# Tuning a nanobody against a DUF5082 domain-containing protein

Target, a DUF5082 domain-containing protein (possibly one domain of it): MTEKELLLRHSALIVKDLFKSLNTVVNKYYKFSDTSYKSEVGTSQYWKSVAGMEQMQLEIEQLLEQLKAMDEITNWNSKLHQDRYKFVEKYSEILTRYEEWEQW

Starting nanobody (VHH): QVQLVESGGGLVQAGGSLRLSCAASGISVRRNEMAWYRQDPGKQRALVARIDLQGRPKYDDSVKGRFTISRDNAKNTVHLQMNSLKPEDTAVYYCNAISIRGGTQYWGQGTQVTVSS

Co-folded model of the target and the binder:
């Protein structure tokens, strides 16, 4: 196996894990969102769920930064780029830096 | 600088309708929880209606079926449609936004609603 083939294989595994992590964090965001909706505003439970939503947004954007770096390393792989577009479009309402991610 | 500017209040006879509007700037109504509160003289502000980021509304029991909260993301505004108004609905109504970044609350200046019998 050539060095290039090993790099591509390693990169593909990293990208797969990043998308898996993205989906996990998105699920956590919506769980916090449901808790905030069910909670009375101003209660400890309400504010903790709002803080959880903010933390999940930050984690999503960190994972998107890592995907962007992998996209550059893999010479702008078209499948990765398409999967990123799909993610950004689907979850645009929870992204605080939507314009940046859309234009990647 | 976040600003919320309410409009649409006024005097109306019992049984009538009003539509309150809250124009937001410096904050997105799509990406934050938005709400309407009311304040009676000498009392704390009380929740009337709120709408979450997914567009799910929640109402105080006294207004269910009569009031509808909605948002217009394109115009960055939130509305409160107030139908079947009662004298008891007389209050100053405030627009509220809760930013999930830091949990910061923002308030408008309020708009007076007066319902005559």
């Amino acid at each position: 196996m050539t060095e290039k083939e090993l790099l591509l294989r390693h990169s593909a595994l990293i990208v797969k894990d990043l998308f898996k992590s993205l989906n996990t964090v998105v699920n956590k965001y919506y769980k916090f969102s449901d808790t905030s909706y069910k909670s009375e505003v101003g209660t400890s439970q309400y504010w903790k769920s709002v803080a959880g939503m903010e933390q999940m947004q930050l984690e999503i954007e960190q994972l998107l930064e890592q995907l962007k770096a992998m996209d550059e390393i893999t010479n702008w792989n078209s499948k990765l780029h398409q999967d990123r577009y799909k993610f950004v479009e689907k979850y645009s309402e929870i992204l605080t830096r939507y314009e940046e991610w859309e234009q990647w | 600088q976040v600003q919320l500017v309410e409009s649409g209040g006024g005097l109306v006879q019992a049984g009538g309708s009003l539509r309150l509007s809250c124009a937001a700037s410096g904050i997105s109504v799509r990406r934050n929880e938005m709400a309407w509160y009311r304040q009676d003289p000498g009392k704390q502000r009380a929740l009337v209606a709120r709408i979450d980021l997914q567009g799910r509304p929640k109402y105080d029991d006294s207004v269910k079926g009569r009031f509808t909260i909605s948002r217009d993301n394109a115009k960055n505004t939130v509305h409160l449609q107030m139908n079947s108004l009662k004298p008891e609905d007389t209050a100053v109504y405030y627009c509220n936004a809760i930013s999930i970044r830091g949990g910061t609350q923002y308030w408008g200046q309020g708009t007076q609603v007066t319902v005559s019998s």

The site is mostly helical. The nanobody's CDR1 loop lies near target Ser92 to Leu95 and reaches Tyr46, CDR2 gathers around target Tyr37, and CDR3 follows the target helix from Tyr46 to Gln57. Numbering runs sequentially along each chain, not by an antibody scheme. Every structure and outcome here comes from computation, and none has been measured.

## Design 1: R30H + R31K + I98R

Binder Arg30 hydrogen-bonds to target Ser92 and rests against Glu93, binder Arg31 bonds to the target backbone at Ser92 and Leu95, and binder Ile98 sits against target Tyr46 and Trp47. The modelled interaction gets much weaker, so the starting nanobody remains the incumbent, the best design so far. No reliable binding pose emerges. Placing a charge against the aromatic pair may be costly, but the mutations cannot be judged separately.

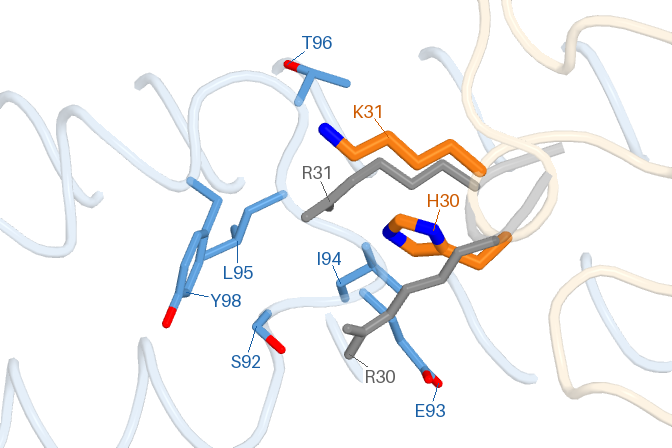
R30H and R31K overlaid on the earlier pose near target Ser92 to Thr96, with old side chains gray, new ones orange and target residues blue. The close-ups each come from a single predicted structure, whose polar contacts are dashed; only those that persist from model to model count as bonds in the text.

## Design 2: S28K + R31N + Q54V

Binder Ser28 has no steady contact, Arg31 makes its bonds to the target backbone, and Gln54 touches target Tyr30 and hydrogen-bonds to target Ser33. Together the mutations strengthen the modelled interaction, and this design becomes the incumbent.

Binder Lys28 forms a salt bridge with target Glu99, Val54 keeps the contact with target Tyr30, and Asn31 only grazes the surface. Elsewhere, binder Arg56 gains a bond to the backbone of target Ser33, while binder Arg30 loses its contacts. The new charge pair and a nonpolar neighbour for the tyrosine may outweigh the losses.

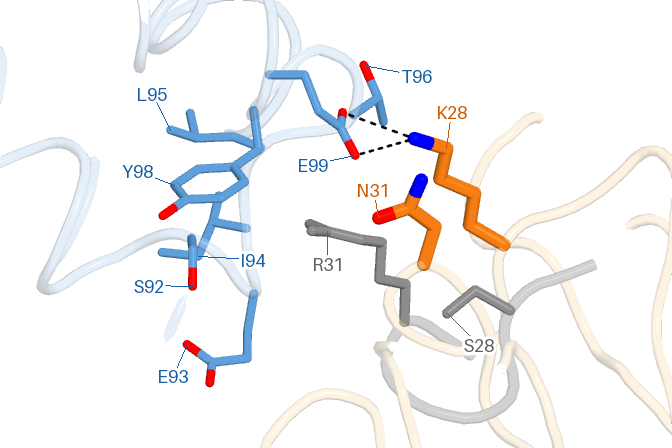
S28K and R31N beside target Ser92 to Thr96, Tyr98 and Glu99.

## Design 3: R56G

Binder Arg56 hydrogen-bonds to target Ser33, forms a salt bridge with Asp34 and lies against Tyr37. With glycine, the modelled interaction is far weaker, and the incumbent stays. The nanobody can no longer be placed with confidence. This lone mutation shows that Arg56 matters, probably because it combines charge, hydrogen bonding and packing, though glycine may also loosen the loop.

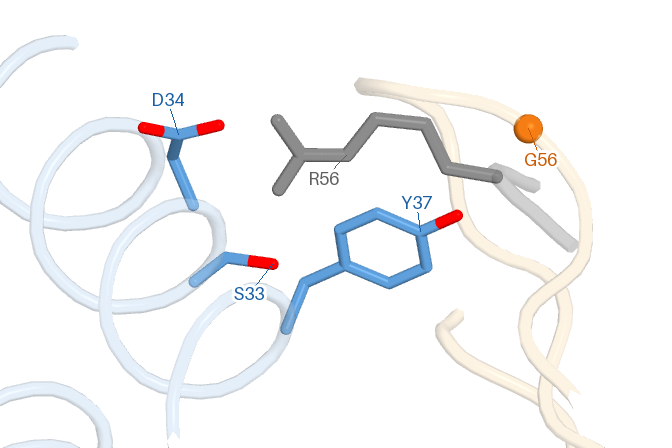
R56G beside target Ser33, Asp34 and Tyr37.

## Design 4: G103H

Binder Gly103, in CDR3, only brushes target Trp47 and Val50. The modelled interaction weakens, so glycine is kept. Histidine does settle against target Trp47 and Ala51, but binder Lys28 loses its salt bridge to target Glu99. Added bulk in one loop may shift the fit of another.

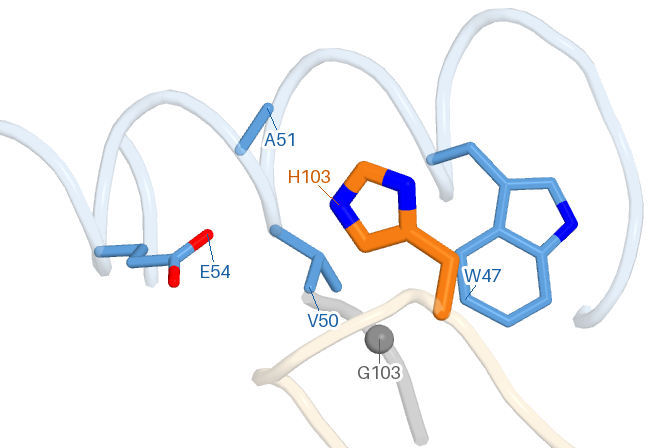
G103H beside target Trp47, Val50, Ala51 and Glu54.

## Design 5: R56Y + P57T + G103V

Binder Arg56 engages target Ser33, Asp34 and Tyr37, the backbone of binder Pro57 bonds to that same tyrosine, and binder Gly103 makes only marginal contact. The result is a much weaker modelled interaction, and nothing is carried forward. There is no dependable pose to inspect. Tyrosine cannot replace arginine's salt bridge, which could be explanation enough, although the other mutations may contribute.

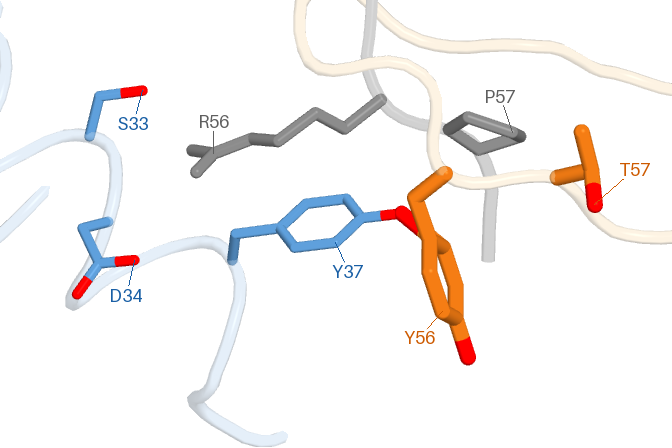
R56Y and P57T near target Ser33, Asp34 and Tyr37.

## Design 6: L53F

Binder Leu53, in CDR2, rests on target Met53. Phenylalanine makes the modelled interaction stronger and joins the incumbent. Its ring reaches both Val50 and Met53 on the target, and its backbone bonds to target Arg97, while binder Ile100 gives up its contact with target Val50. The ring seems to cover this hydrophobic patch better than leucine does.

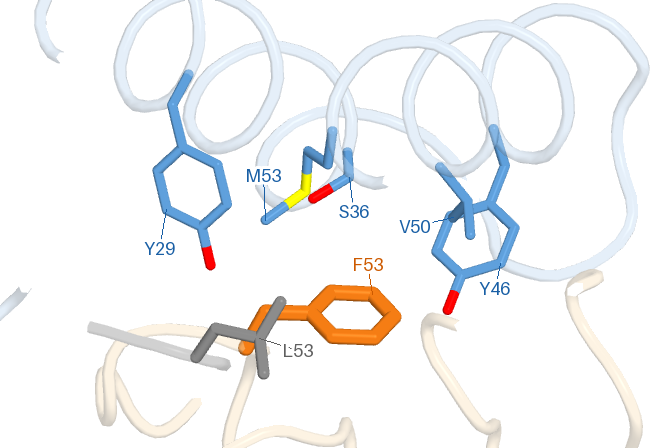
L53F among target Tyr29, Tyr46, Val50 and Met53.

## Design 7: R50L + K58L

Binder Arg50 hydrogen-bonds to the target backbone at Ser36, Tyr37 and Ser39 and touches Tyr37 and Val41. Binder Lys58 also lies against target Tyr37 and bonds to its backbone. The modelled interaction weakens sharply, and the incumbent holds. No trustworthy pose is found. Leucine side chains cannot donate hydrogen bonds to backbone carbonyls, a likely cause, though each position's share is unknown.

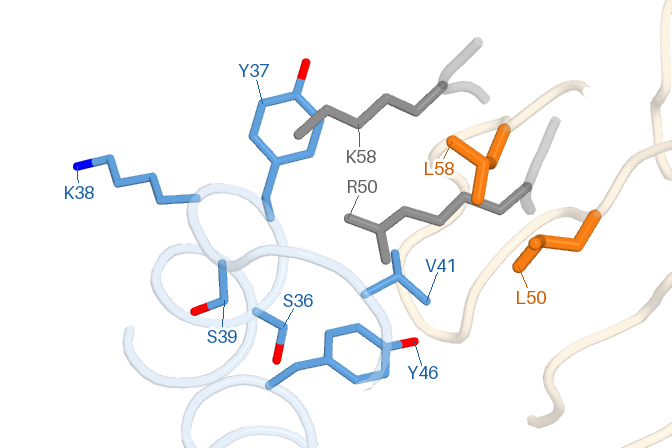
R50L and K58L beside target Ser36 to Ser39 and Val41.

## Design 8: K28H + N31Q + R56W

Binder Lys28 pairs with target Glu99, binder Asn31 skims target Arg97, and binder Arg56 holds target Ser33, Asp34 and Tyr37. This design is dropped, its modelled interaction far weaker. Its placement is uncertain, as with every replacement of Arg56. Losing that arginine is the simplest explanation, perhaps compounded by losing the lysine's charge.

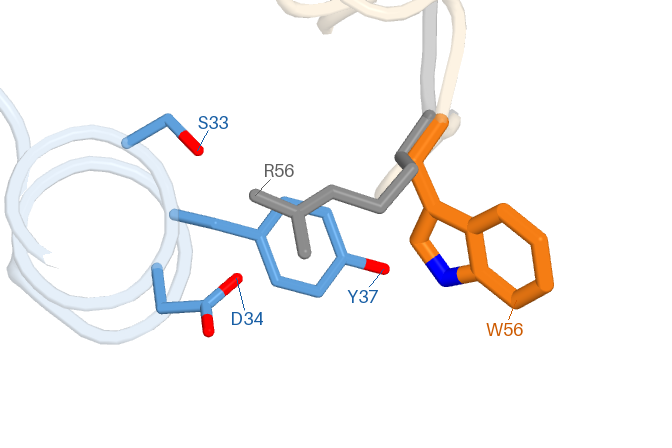
R56W overlaid on the earlier pose, with target Ser33, Asp34 and Tyr37.

## Design 9: N31S + V54L

Binder Asn31 hardly reaches target Arg97, and binder Val54 leans on target Tyr30. The modelled interaction is essentially unchanged, so the incumbent stays. Serine bonds to the backbone of target Glu93, and leucine touches target Tyr30 and Ser33. The contacts do not explain why these additions bring no gain.

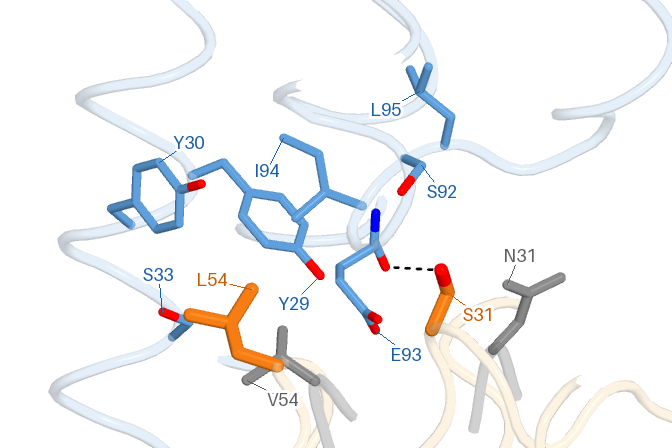
N31S and V54L with target Tyr29, Tyr30, Ser33 and Ser92 to Leu95.

## Design 10: I98W

Binder Ile98, in CDR3, nestles against target Tyr46 and Trp47. Tryptophan leaves the modelled interaction much weaker and is discarded. The prediction settles on no convincing pose. Since both side chains are hydrophobic, the likely trouble is size or shape: the indole may not fit beside the target's rings.

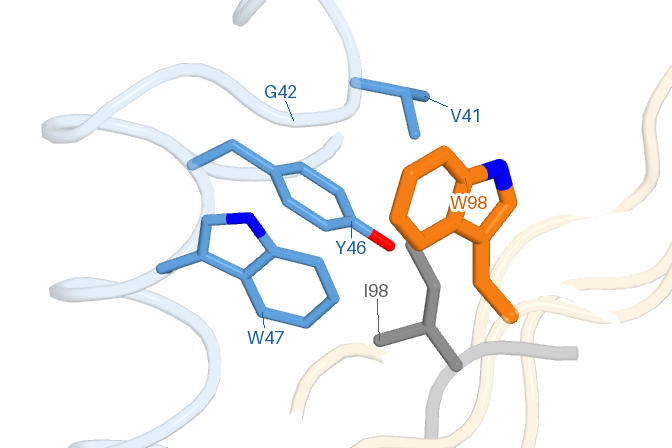
I98W near target Val41, Gly42, Tyr46 and Trp47.

## Design 11: F53W + I98L + R101S

Binder Phe53 covers target Val50 and Met53, binder Ile98 meets target Tyr46 and Trp47, and binder Arg101 forms a salt bridge with target Glu61. The modelled interaction gets weaker, leaving the incumbent in place.

The new tryptophan and leucine keep their predecessors' partners, but serine loses the salt bridge. Binder Asp52 also slips off target Tyr37, and binder Gln105 off target Trp47. Altered side-chain shapes may disturb nearby packing, but no single mutation can be blamed.

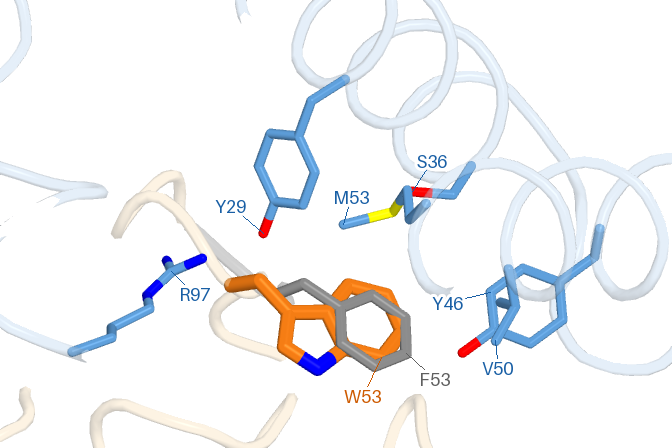
F53W among target Tyr29, Tyr46, Val50, Met53 and Arg97.

## Design 12: F53P + V54D

Binder Phe53 lies on target Val50 and Met53, with binder Val54 on target Tyr30. A weaker modelled interaction follows, and neither mutation is kept. Proline retains only target Met53, while aspartate hydrogen-bonds to target Tyr29 and Ser33. CDR3 also loses some contact with target Trp47 and Gln57. The new polar bonds probably fail to repay the lost hydrophobic cover and the cost of stripping water from a carboxylate.

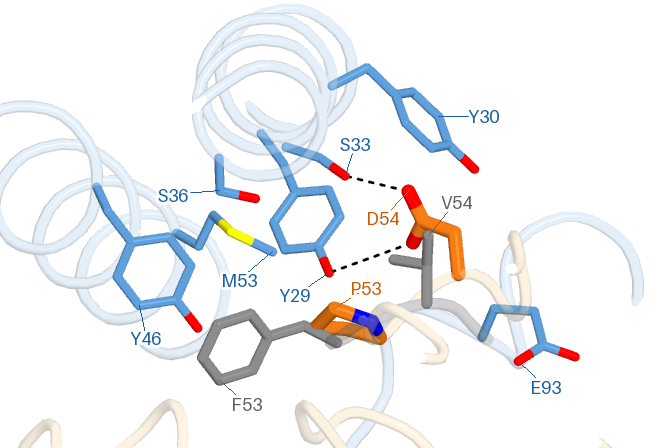
F53P and V54D near target Tyr29, Tyr30, Ser33 and Met53.

## Design 13: N31G + R101E

Binder Asn31 makes glancing contact with target Arg97, and binder Arg101 pairs with target Glu61. The modelled interaction grows stronger, giving a new incumbent.

Binder Gly31 forms a backbone-to-backbone hydrogen bond with target Glu93. Binder Arg30 now bonds to the backbone of target Ser92 and touches Leu95, and binder Val54 reaches target Ile94. Binder Glu101 merely grazes target Glu54, so the old salt bridge is dispensable here. Glycine may let CDR1 settle closer, although neither mutation is tested alone.

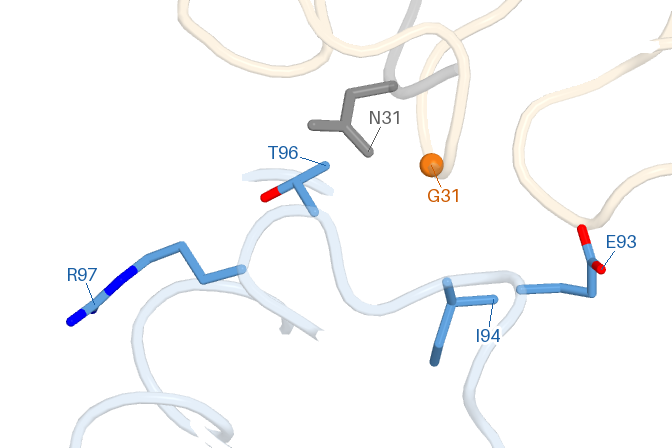
N31G beside target Glu93, Ile94, Thr96 and Arg97.

## Design 14: E33R + S99D + E101Q

Binder Glu33 hydrogen-bonds to and rests against target Tyr46, while binder Ser99 and Glu101 lightly touch target Val50 and Glu54, respectively. The incumbent survives, because the modelled interaction weakens. The new arginine and glutamine only brush the target, and the aspartate finds no steady partner. Binder Arg50 and Lys58 lose their bonds to the backbones of target Ser36 and Tyr37, respectively. Reversing the charge at position 33 may unsettle these basic residues, though the other mutations could play a part.

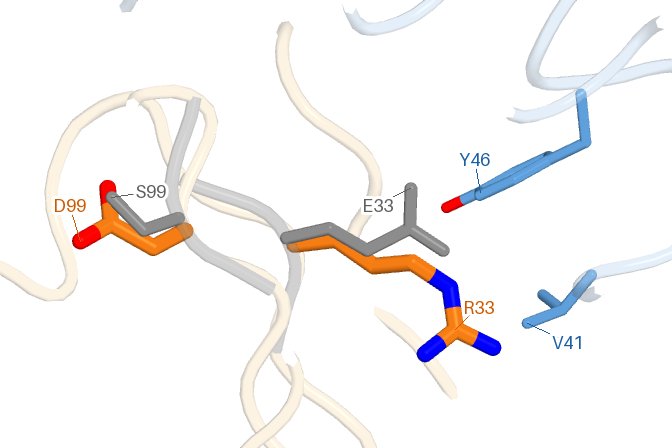
E33R and S99D with target Val41 and Tyr46.

## Design 15: R30P + I98E

Binder Arg30 bonds to the backbone of target Ser92 and lies along Glu93, Leu95 and Tyr98. Binder Ile98 sits on target Tyr46 and Trp47. The modelled interaction becomes far weaker, and both mutations are set aside. Without a credible pose, the reasons are conjecture: proline removes a long contact surface and constrains CDR1, while glutamate, like arginine earlier, puts charge at a hydrophobic contact.

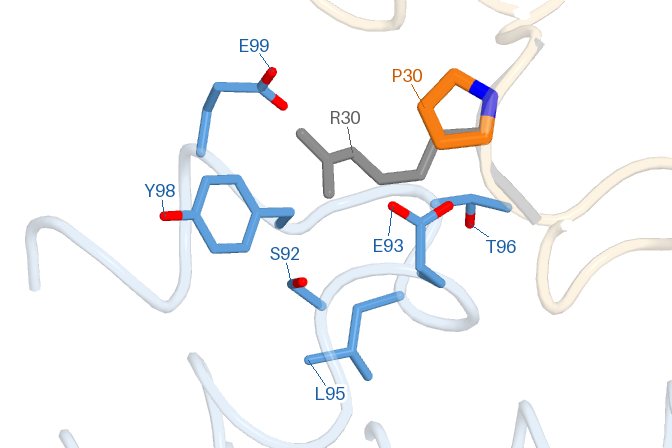
R30P overlaid on the earlier pose near target Ser92, Glu93, Leu95 and Tyr98.

## Design 16: E33I

Binder Glu33 meets target Tyr46 through both hydrogen bonding and packing. Isoleucine greatly weakens the modelled interaction, so glutamate stays. The new side chain scarcely reaches the tyrosine, and binder Ile98 loses contact with it too. Binder Arg50 lets go of target Ser36 and Val41, as it does in design 14. Both results suggest that Glu33 helps position its neighbours as well as engaging the target.

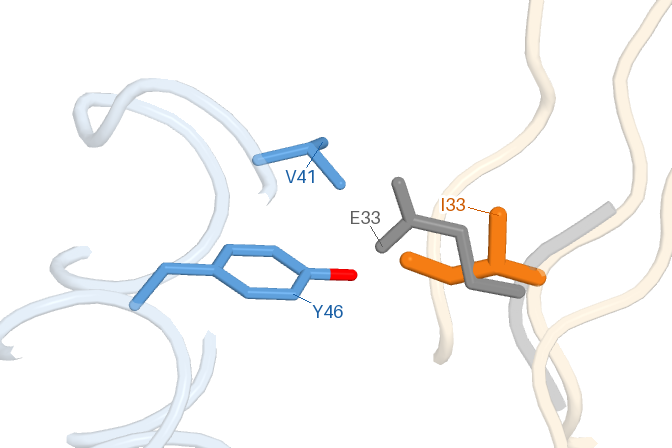
E33I beside target Val41 and Tyr46.

## The best design

Design 13 is the best overall, with a modelled interaction far stronger than the starting nanobody's and a confidently predicted interface. It carries S28K + R31G + L53F + Q54V + R101E. In its model, binder framework residues Arg71 and Asn73 also engage target Glu93, while the salt bridge from binder Lys28 is no longer evident.

Final nanobody: QVQLVESGGGLVQAGGSLRLSCAASGIKVRGNEMAWYRQDPGKQRALVARIDFVGRPKYDDSVKGRFTISRDNAKNTVHLQMNSLKPEDTAVYYCNAISIEGGTQYWGQGTQVTVSS

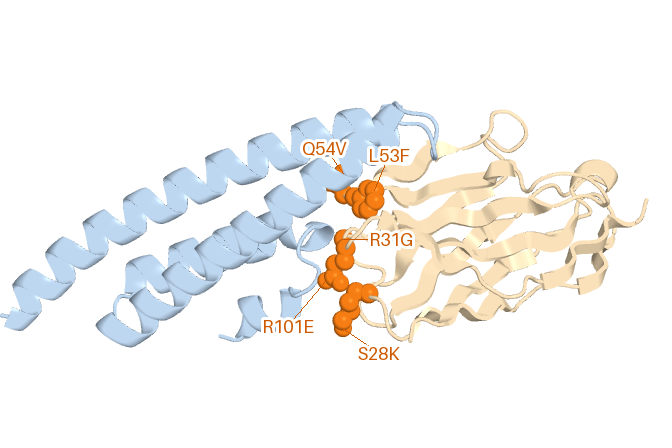
The final complex, with the target pale blue, the binder pale orange and side chains that differ from the start shown as orange spheres.

## What this target wants

The predictions favor a polar grip on the target from Ser33 to Tyr37. Binder Arg56 supplies the charge that pairs with target Asp34, and binder Arg50 and Lys58, tested only together, donate hydrogen bonds to the target backbone. Binder Glu33 is favored opposite target Tyr46.

The hydrophobic contacts appear to need the right shape: phenylalanine at binder position 53 for target Val50 and Met53, isoleucine at 98 for target Tyr46 and Trp47, and valine or perhaps leucine at 54 for target Tyr30. In CDR1, the models favor Arg30 beside Gly31, with the caveat that the glycine's gain comes together with R101E.

The predictions argue against replacing binder Arg56, making position 33 or the 50 and 58 pair nonpolar, putting a large ring or probably a charge at 98, and adding bulk at 103. An extra contact is no guarantee of stronger predicted binding, especially when it displaces another.